Engineer: The target is the hydrogenase assembly chaperone HypC/HupF.

Target sequence: MCLAIPGKVKKIFNDRTAEIEIGGIIKNASLDLIPQVAVGDYVLLHAGFAIQVIDQKKALEIFRAWEGIID

Starting minibinder sequence: SLYEELLELVENSDDPREVAKEEYEKFVEQKDDSPSHIIIGFIMQLIIDAEDEEIEEEAVEDLIEALRRVIRNQ

Analyst: All structures and binding effects here are computed predictions, not measurements.

Engineer: True or false: Phe42Met with Gln45Asp, both in binder helix 3, strengthens predicted binding.

Analyst: The start has no reliable bound pose, so the old contacts are unknown. False; predicted binding gets weaker. This design cannot be placed either, leaving the cause open. The start remains the working design.

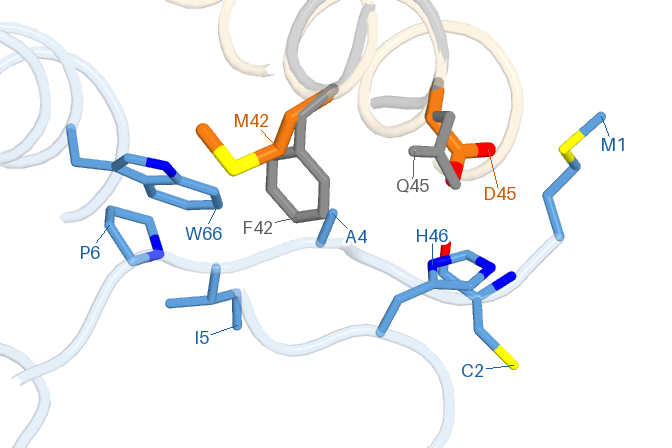
Phe42Met and Gln45Asp, old binder overlaid on the new pose, with target Pro6 and Trp66; old side chains are gray, new ones orange and target residues blue. These views use one predicted model apiece and draw its polar contacts as dashes; the text follows the consensus of the predictions, so the two can differ.

Engineer: Does Ile39Thr in helix 3, with Glu53Leu in helix 4, bring stronger computed binding?

Analyst: No; predicted binding about matches the working design. One site gains a hydroxyl and the other loses a charge, but no dependable pose emerges. Neither mutation is kept.

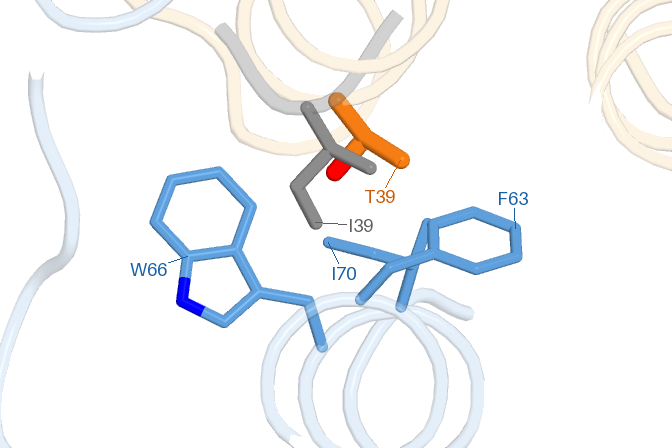
Ile39Thr with target Phe63, Trp66 and Ile70.

Engineer: If Ile39Leu went in with Arg69Lys in helix 4, would the predicted complex be more or less stable?

Analyst: About equally stable, as modelled. Both swaps conserve side-chain character, and the placement remains uncertain. We stay with the start.

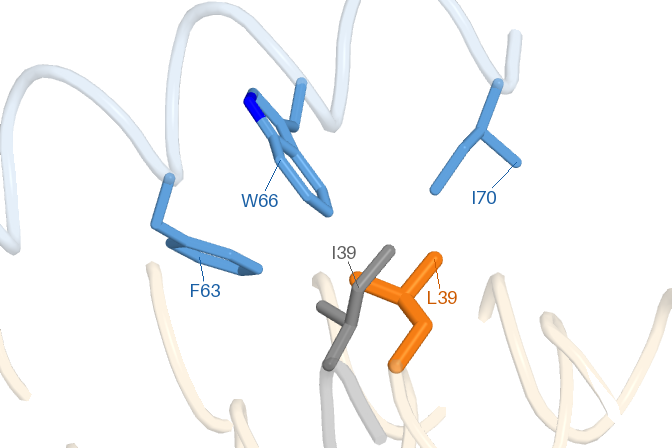
Ile39Leu with target Phe63, Trp66 and Ile70.

Engineer: Would a design with Tyr24Arg in helix 2 and Phe42Ala be expected to bind better or worse?

Analyst: Worse, by prediction. Two aromatic rings disappear, but without a trustworthy pose I cannot tie either to a lost contact.

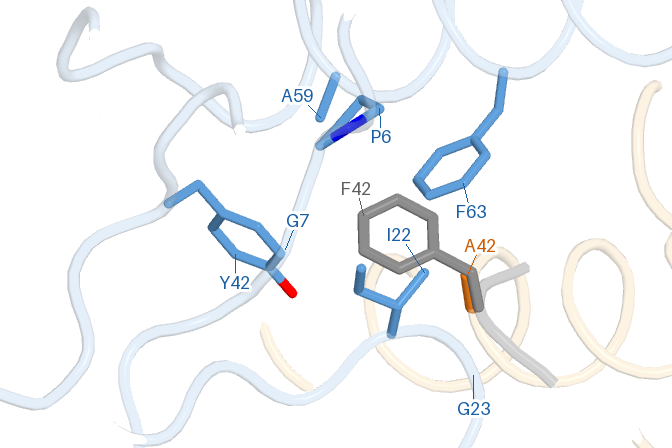
Phe42Ala with target Pro6, Ile22, Tyr42 and Phe63.

Engineer: True or false: Leu46Arg in helix 3, with Arg69His, strengthens predicted binding.

Analyst: False; computed binding weakens. A hydrophobic side chain becomes charged, and a charged one mostly neutral. There is no settled interface to explain the result.

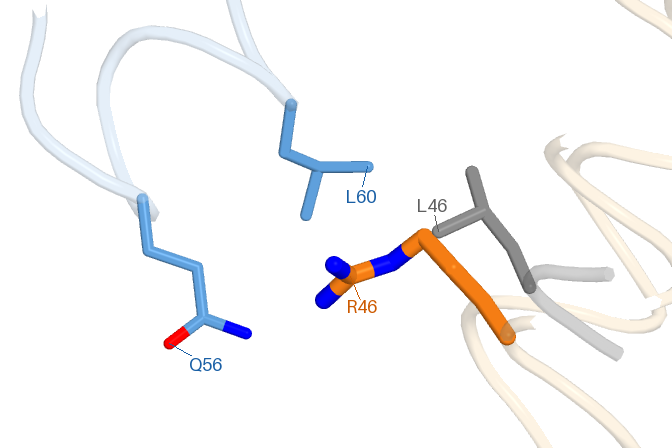
Leu46Arg, old binder overlaid on the new pose, with target Gln56 and Leu60.

Engineer: Does Tyr24His, with Leu63Asp in binder helix 4, bring stronger modelled binding?

Analyst: No, predicted binding weakens, and the pose is still unresolved. Aspartate suits helices less than leucine does, so the binder's fold might suffer, though that is conjecture.

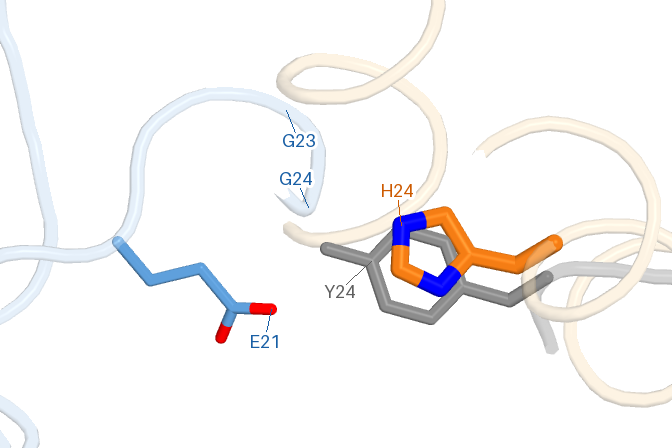
Tyr24His with target Glu21, Gly23 and Gly24.

Engineer: If Glu53His and Val70Lys went into helix 4, would the modelled complex be more or less stable?

Analyst: More stable in the prediction, and now there is a credible pose. Binder His53 rests against target Gln56, while binder Lys70 forms a salt bridge with target Asp71. Both mutations make the binder less negative, which may suit the target's acidic residues, but their contributions cannot be separated. This becomes the working design.

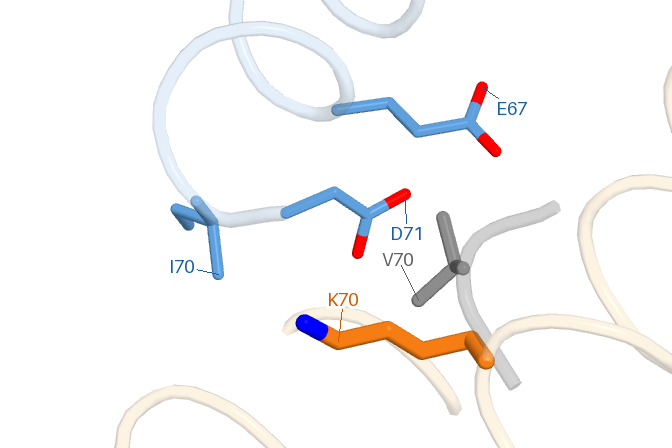
Val70Lys with target Glu67, Ile70 and Asp71.

Engineer: Would a design with Gln45Asn and the loop mutation Ala50Asn be predicted to bind better or worse?

Analyst: Binder Gln45 lies against target Glu21 and hydrogen-bonds to the target backbone at Glu21 and Gly23; binder Ala50 only grazes target Gln56. Predicted binding is far worse, and the pose becomes uncertain. Asparagine may be too short to stand in for glutamine, though the loop change could also be responsible.

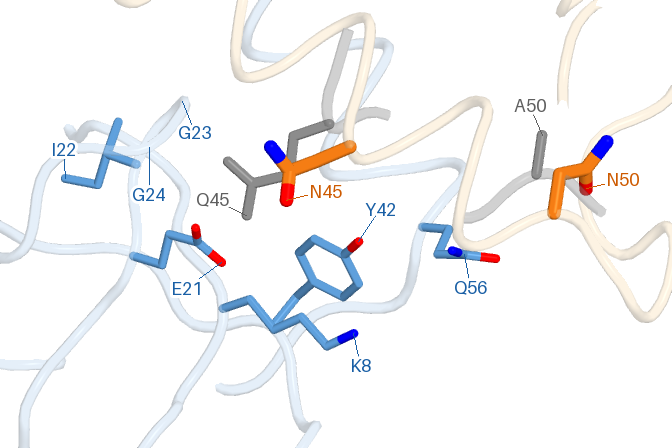
Gln45Asn and Ala50Asn with target Glu21, Gly23 and Gln56.

Engineer: True or false: Phe42Met alone strengthens computed binding.

Analyst: Binder Phe42 contacts target Pro6, Ile22, Tyr42 and Phe63. True, predicted binding improves greatly. The methionine settles against target Ile22, Gly23 and Phe63. Binder Pro35, Ile39 and Gln45 gain contacts with target Ile70, Glu67 and Lys8, respectively, although binder Gln45 and Leu46 lose hydrogen bonds. A flexible hydrophobic chain probably fits here better than a rigid ring, letting helix 3 reseat. Its earlier pairing with Gln45Asp, on the starting sequence, showed no such benefit. Met42 joins the working design.

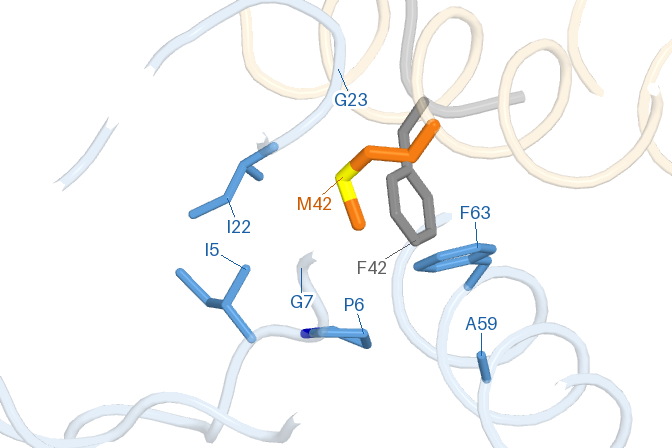
Phe42Met with target Pro6, Ile22, Gly23 and Phe63.

Engineer: Does Asp49Ile, in helix 3, bring stronger modelled binding?

Analyst: Binder Asp49 makes a salt bridge with target Lys8, a hydrogen bond to target Tyr42 and a backbone hydrogen bond to target Gln56. No, predicted binding weakens sharply, leaving no reliable pose. Isoleucine offers neither charge nor side-chain hydrogen bonding, which this polar patch probably needs.

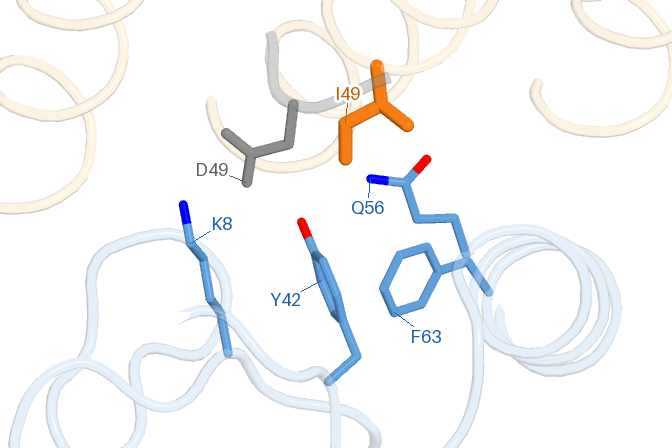
Asp49Ile, overlaid on the earlier pose, with target Lys8, Tyr42 and Gln56.

Engineer: If Leu46Lys and Asp49His went in, would the predicted complex be more or less stable?

Analyst: Binder Leu46 nestles against target Ala59, Leu60 and Phe63, while Asp49 pairs with target Lys8. The modelled complex is much less stable, with no clear placement. Putting a charge on a hydrophobic surface and removing the salt bridge could each contribute.

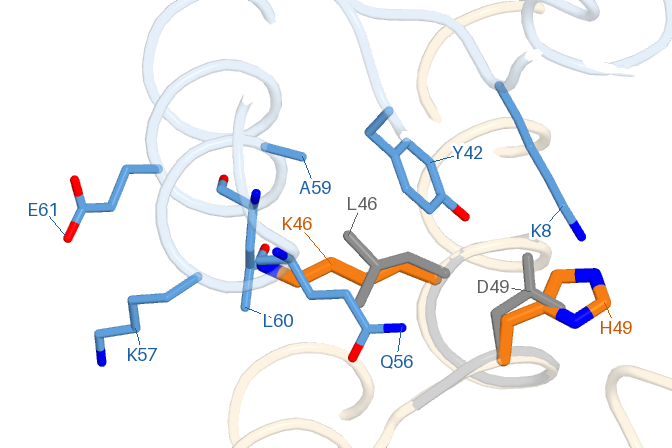
Leu46Lys and Asp49His, overlaid on the earlier pose, with target Lys8, Tyr42 and Leu60.

Engineer: Would a design with Tyr24Lys and, in helix 4, Asp62Ala be expected to bind better or worse?

Analyst: Binder Tyr24 hydrogen-bonds to target Glu21 and the backbone of target Gly24. Binder Asp62 touches target Leu60 and forms a salt bridge with target Arg64. Predicted binding is far worse, and the binder loses its defined position. Lysine may fail to reproduce tyrosine's geometry, and alanine offers little surface, but neither effect is isolated.

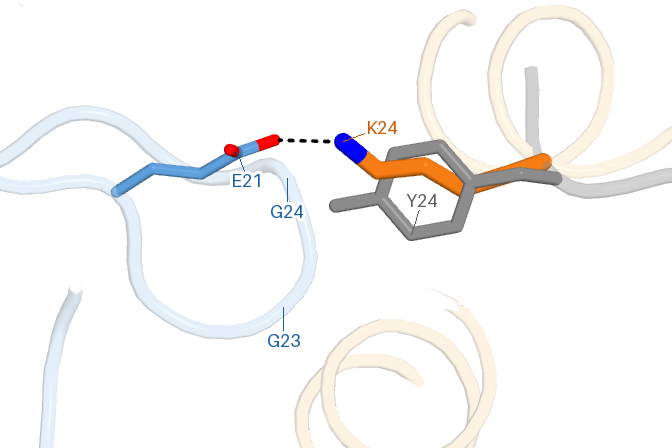
Tyr24Lys with target Glu21, Gly23 and Gly24.

Engineer: True or false: Ile39Leu with Asp62Leu strengthens modelled binding.

Analyst: Binder Ile39 touches target Trp66, Glu67 and Ile70, while Asp62 meets target Leu60 and Arg64. True, predicted binding improves. Leu39 keeps its partners and adds target Phe63; Leu62 lies against target Phe63, Arg64 and Glu67. Binder Met42 also reaches target Trp66, and Gln45 regains its hydrogen bond to the target's Gly23 backbone. Better coverage of the aromatic patch plausibly outweighs the lost salt bridge. Both mutations enter the working design, with credit going to the pair.

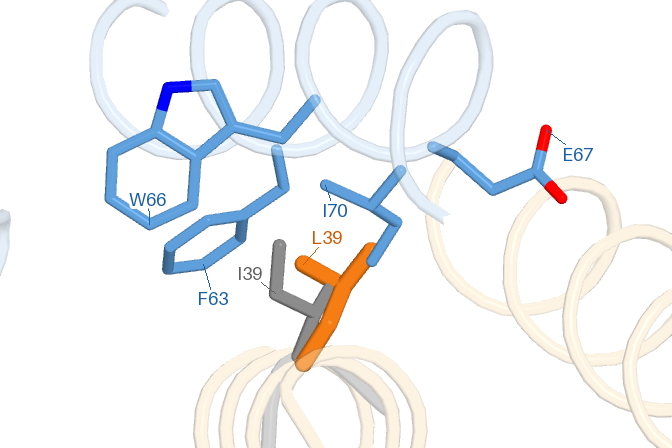
Ile39Leu with target Phe63, Trp66, Glu67 and Ile70.

Engineer: Does Met42Ile bring stronger predicted binding?

Analyst: Binder Met42 now spans target Ile22, Gly23, Phe63 and Trp66. No, computed binding weakens greatly. Of those partners, isoleucine keeps only Ile22, and binder Tyr24, Gln45 and Glu58 also lose packing. Hydrophobicity alone seems insufficient: a shorter chain, branched near the backbone, probably cannot reach across this site.

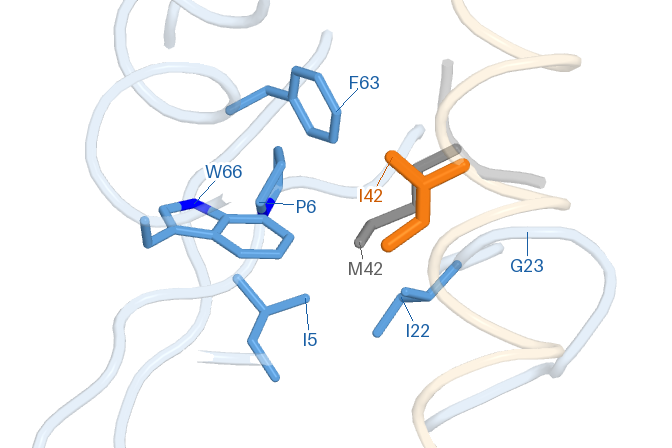
Met42Ile with target Ile22, Gly23, Phe63 and Trp66.

Engineer: If Ile43Leu in helix 3 went in with Leu62Ser, would the modelled complex be more or less stable?

Analyst: Both old residues touch target Phe63, and Leu62 also meets target Arg64 and Glu67. Less stable, the prediction says. Binder Leu43 retains its contact, whereas Ser62 trades its packing for a hydrogen bond to target Arg64, and binder Leu39 slips off target Trp66. Lost nonpolar surface at position 62 is a likely cause, although Ile43Leu may contribute.

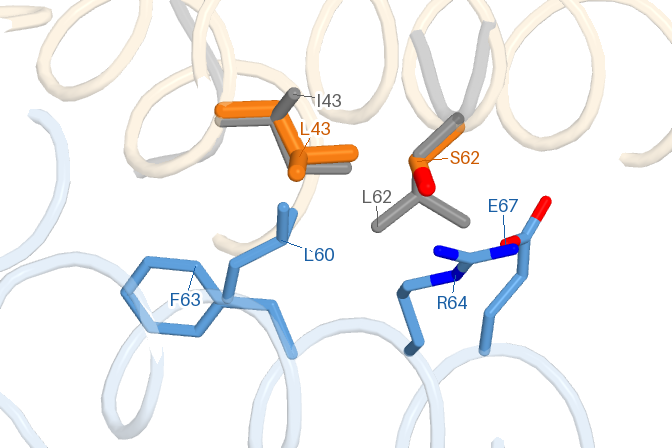
Leu62Ser and Ile43Leu with target Phe63, Arg64 and Glu67.

Engineer: Would a design with Ser36Ala in helix 3 and Ala66Ile in helix 4 be predicted to bind better or worse?

Analyst: Binder Ser36 brushes target Ile70 and Asp71, and binder Ala66 sits against target Glu67. Binding is expected to be worse. Ala36 skims only target Ile70, the bulkier Ile66 finds no new partner, and binder Gln45 loses its hydrogen bond to target Gly23. The local contacts do not clearly explain the decline.

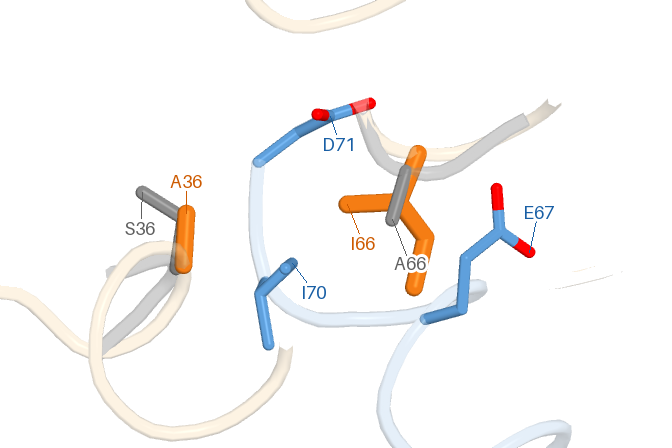
Ala66Ile and Ser36Ala with target Glu67, Ile70 and Asp71.

Engineer: True or false: Gly41Ile, in helix 3, strengthens computed binding.

Analyst: Binder Gly41 hardly reaches target Gly23. False; predicted binding is essentially unchanged. Isoleucine does press against that glycine, but binder Val28 loses contact with it. Binder Tyr24 also gives up its packing with target Glu21 and its hydrogen bond to target Gly24. Gain and losses appear to cancel, so the working design keeps Gly41.

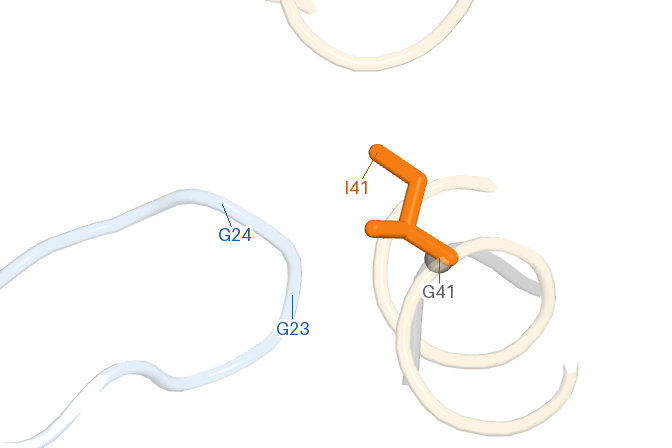
Gly41Ile with target Gly23 and Gly24.

Engineer: Does Gln45Ala with Leu62Ala bring stronger predicted binding?

Analyst: Binder Gln45 contacts target Lys8 and Glu21 and bonds to the target's Gly23 backbone; Leu62 covers target Phe63, Arg64 and Glu67. No, modelled binding weakens. Ala45 merely grazes target Tyr42, and Ala62 retains only target Arg64. Shortening both side chains probably costs more than is recovered elsewhere, including a new salt bridge from binder Glu65 to target Arg64.

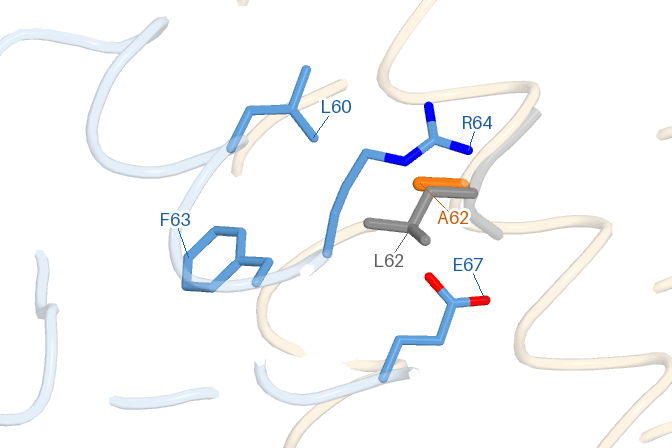
Leu62Ala with target Leu60, Phe63, Arg64 and Glu67.

Engineer: If Met42Asn and Gln45His went in, would the predicted complex be more or less stable?

Analyst: Binder Met42 stretches from target Ile22 and Gly23 to Phe63 and Trp66, while Gln45 engages target Lys8, Glu21 and Gly23. Less stable, as computed. Asn42 keeps target Ile22 and Phe63 and hydrogen-bonds to the target's Gly23 backbone, but misses Trp66. His45 keeps glutamine's packing without its hydrogen bond, and binder Ile43 loses target Phe63. A short polar residue may suit the aromatic patch poorly, though either mutation could matter.

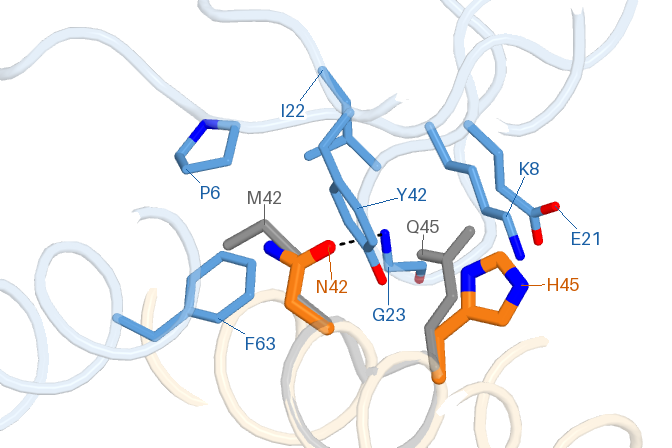
Met42Asn and Gln45His with target Lys8, Glu21, Ile22, Gly23 and Phe63.

Engineer: Which design comes out best overall?

Analyst: The one carrying Ile39Leu, Phe42Met, Glu53His, Asp62Leu and Val70Lys. It is predicted to bind far better than the start, with a confidently modelled interface.

Its sequence is: SLYEELLELVENSDDPREVAKEEYEKFVEQKDDSPSHILIGMIMQLIIDAEDHEIEEEAVELLIEALRRKIRNQ

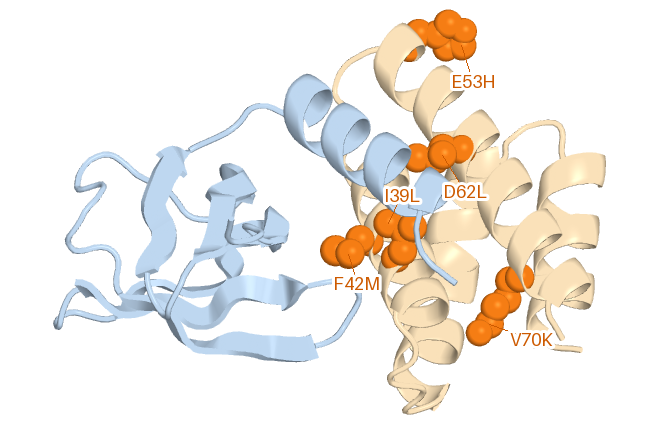
The whole final complex, with the target pale blue, the binder pale orange and side chains that differ from the start as orange spheres.

Engineer: What does this target want from a binder?

Analyst: The predictions favor hydrophobic coverage around target Phe63, supplied by binder Leu39, Met42, Ile43 and Leu46 in helix 3 and Leu62 in helix 4. The clearest evidence is at position 42, where long, flexible methionine beats both phenylalanine and isoleucine in single swaps.

Around that center, they favor matched polar groups: binder Asp49 for target Lys8 and Tyr42, binder Gln45 for the target's Gly23 backbone, and binder Tyr24 for target Glu21 and Gly24. Of these, only Asp49 is changed in isolation. Binder Glu58 and Arg69 add salt bridges to target Arg64 and Glu67. Binder His53 and Lys70 arrive with the first credible pose but make no evident contacts in the final interface, so their role is uncertain.

The predictions argue against isoleucine at binder position 42 or 49. Less directly, through paired mutations, they also disfavor a positive charge at 46, replacing Tyr24 or Gln45, and shrinking Leu62. Extra bulk at 41 or 66 shows no predicted benefit in these designs.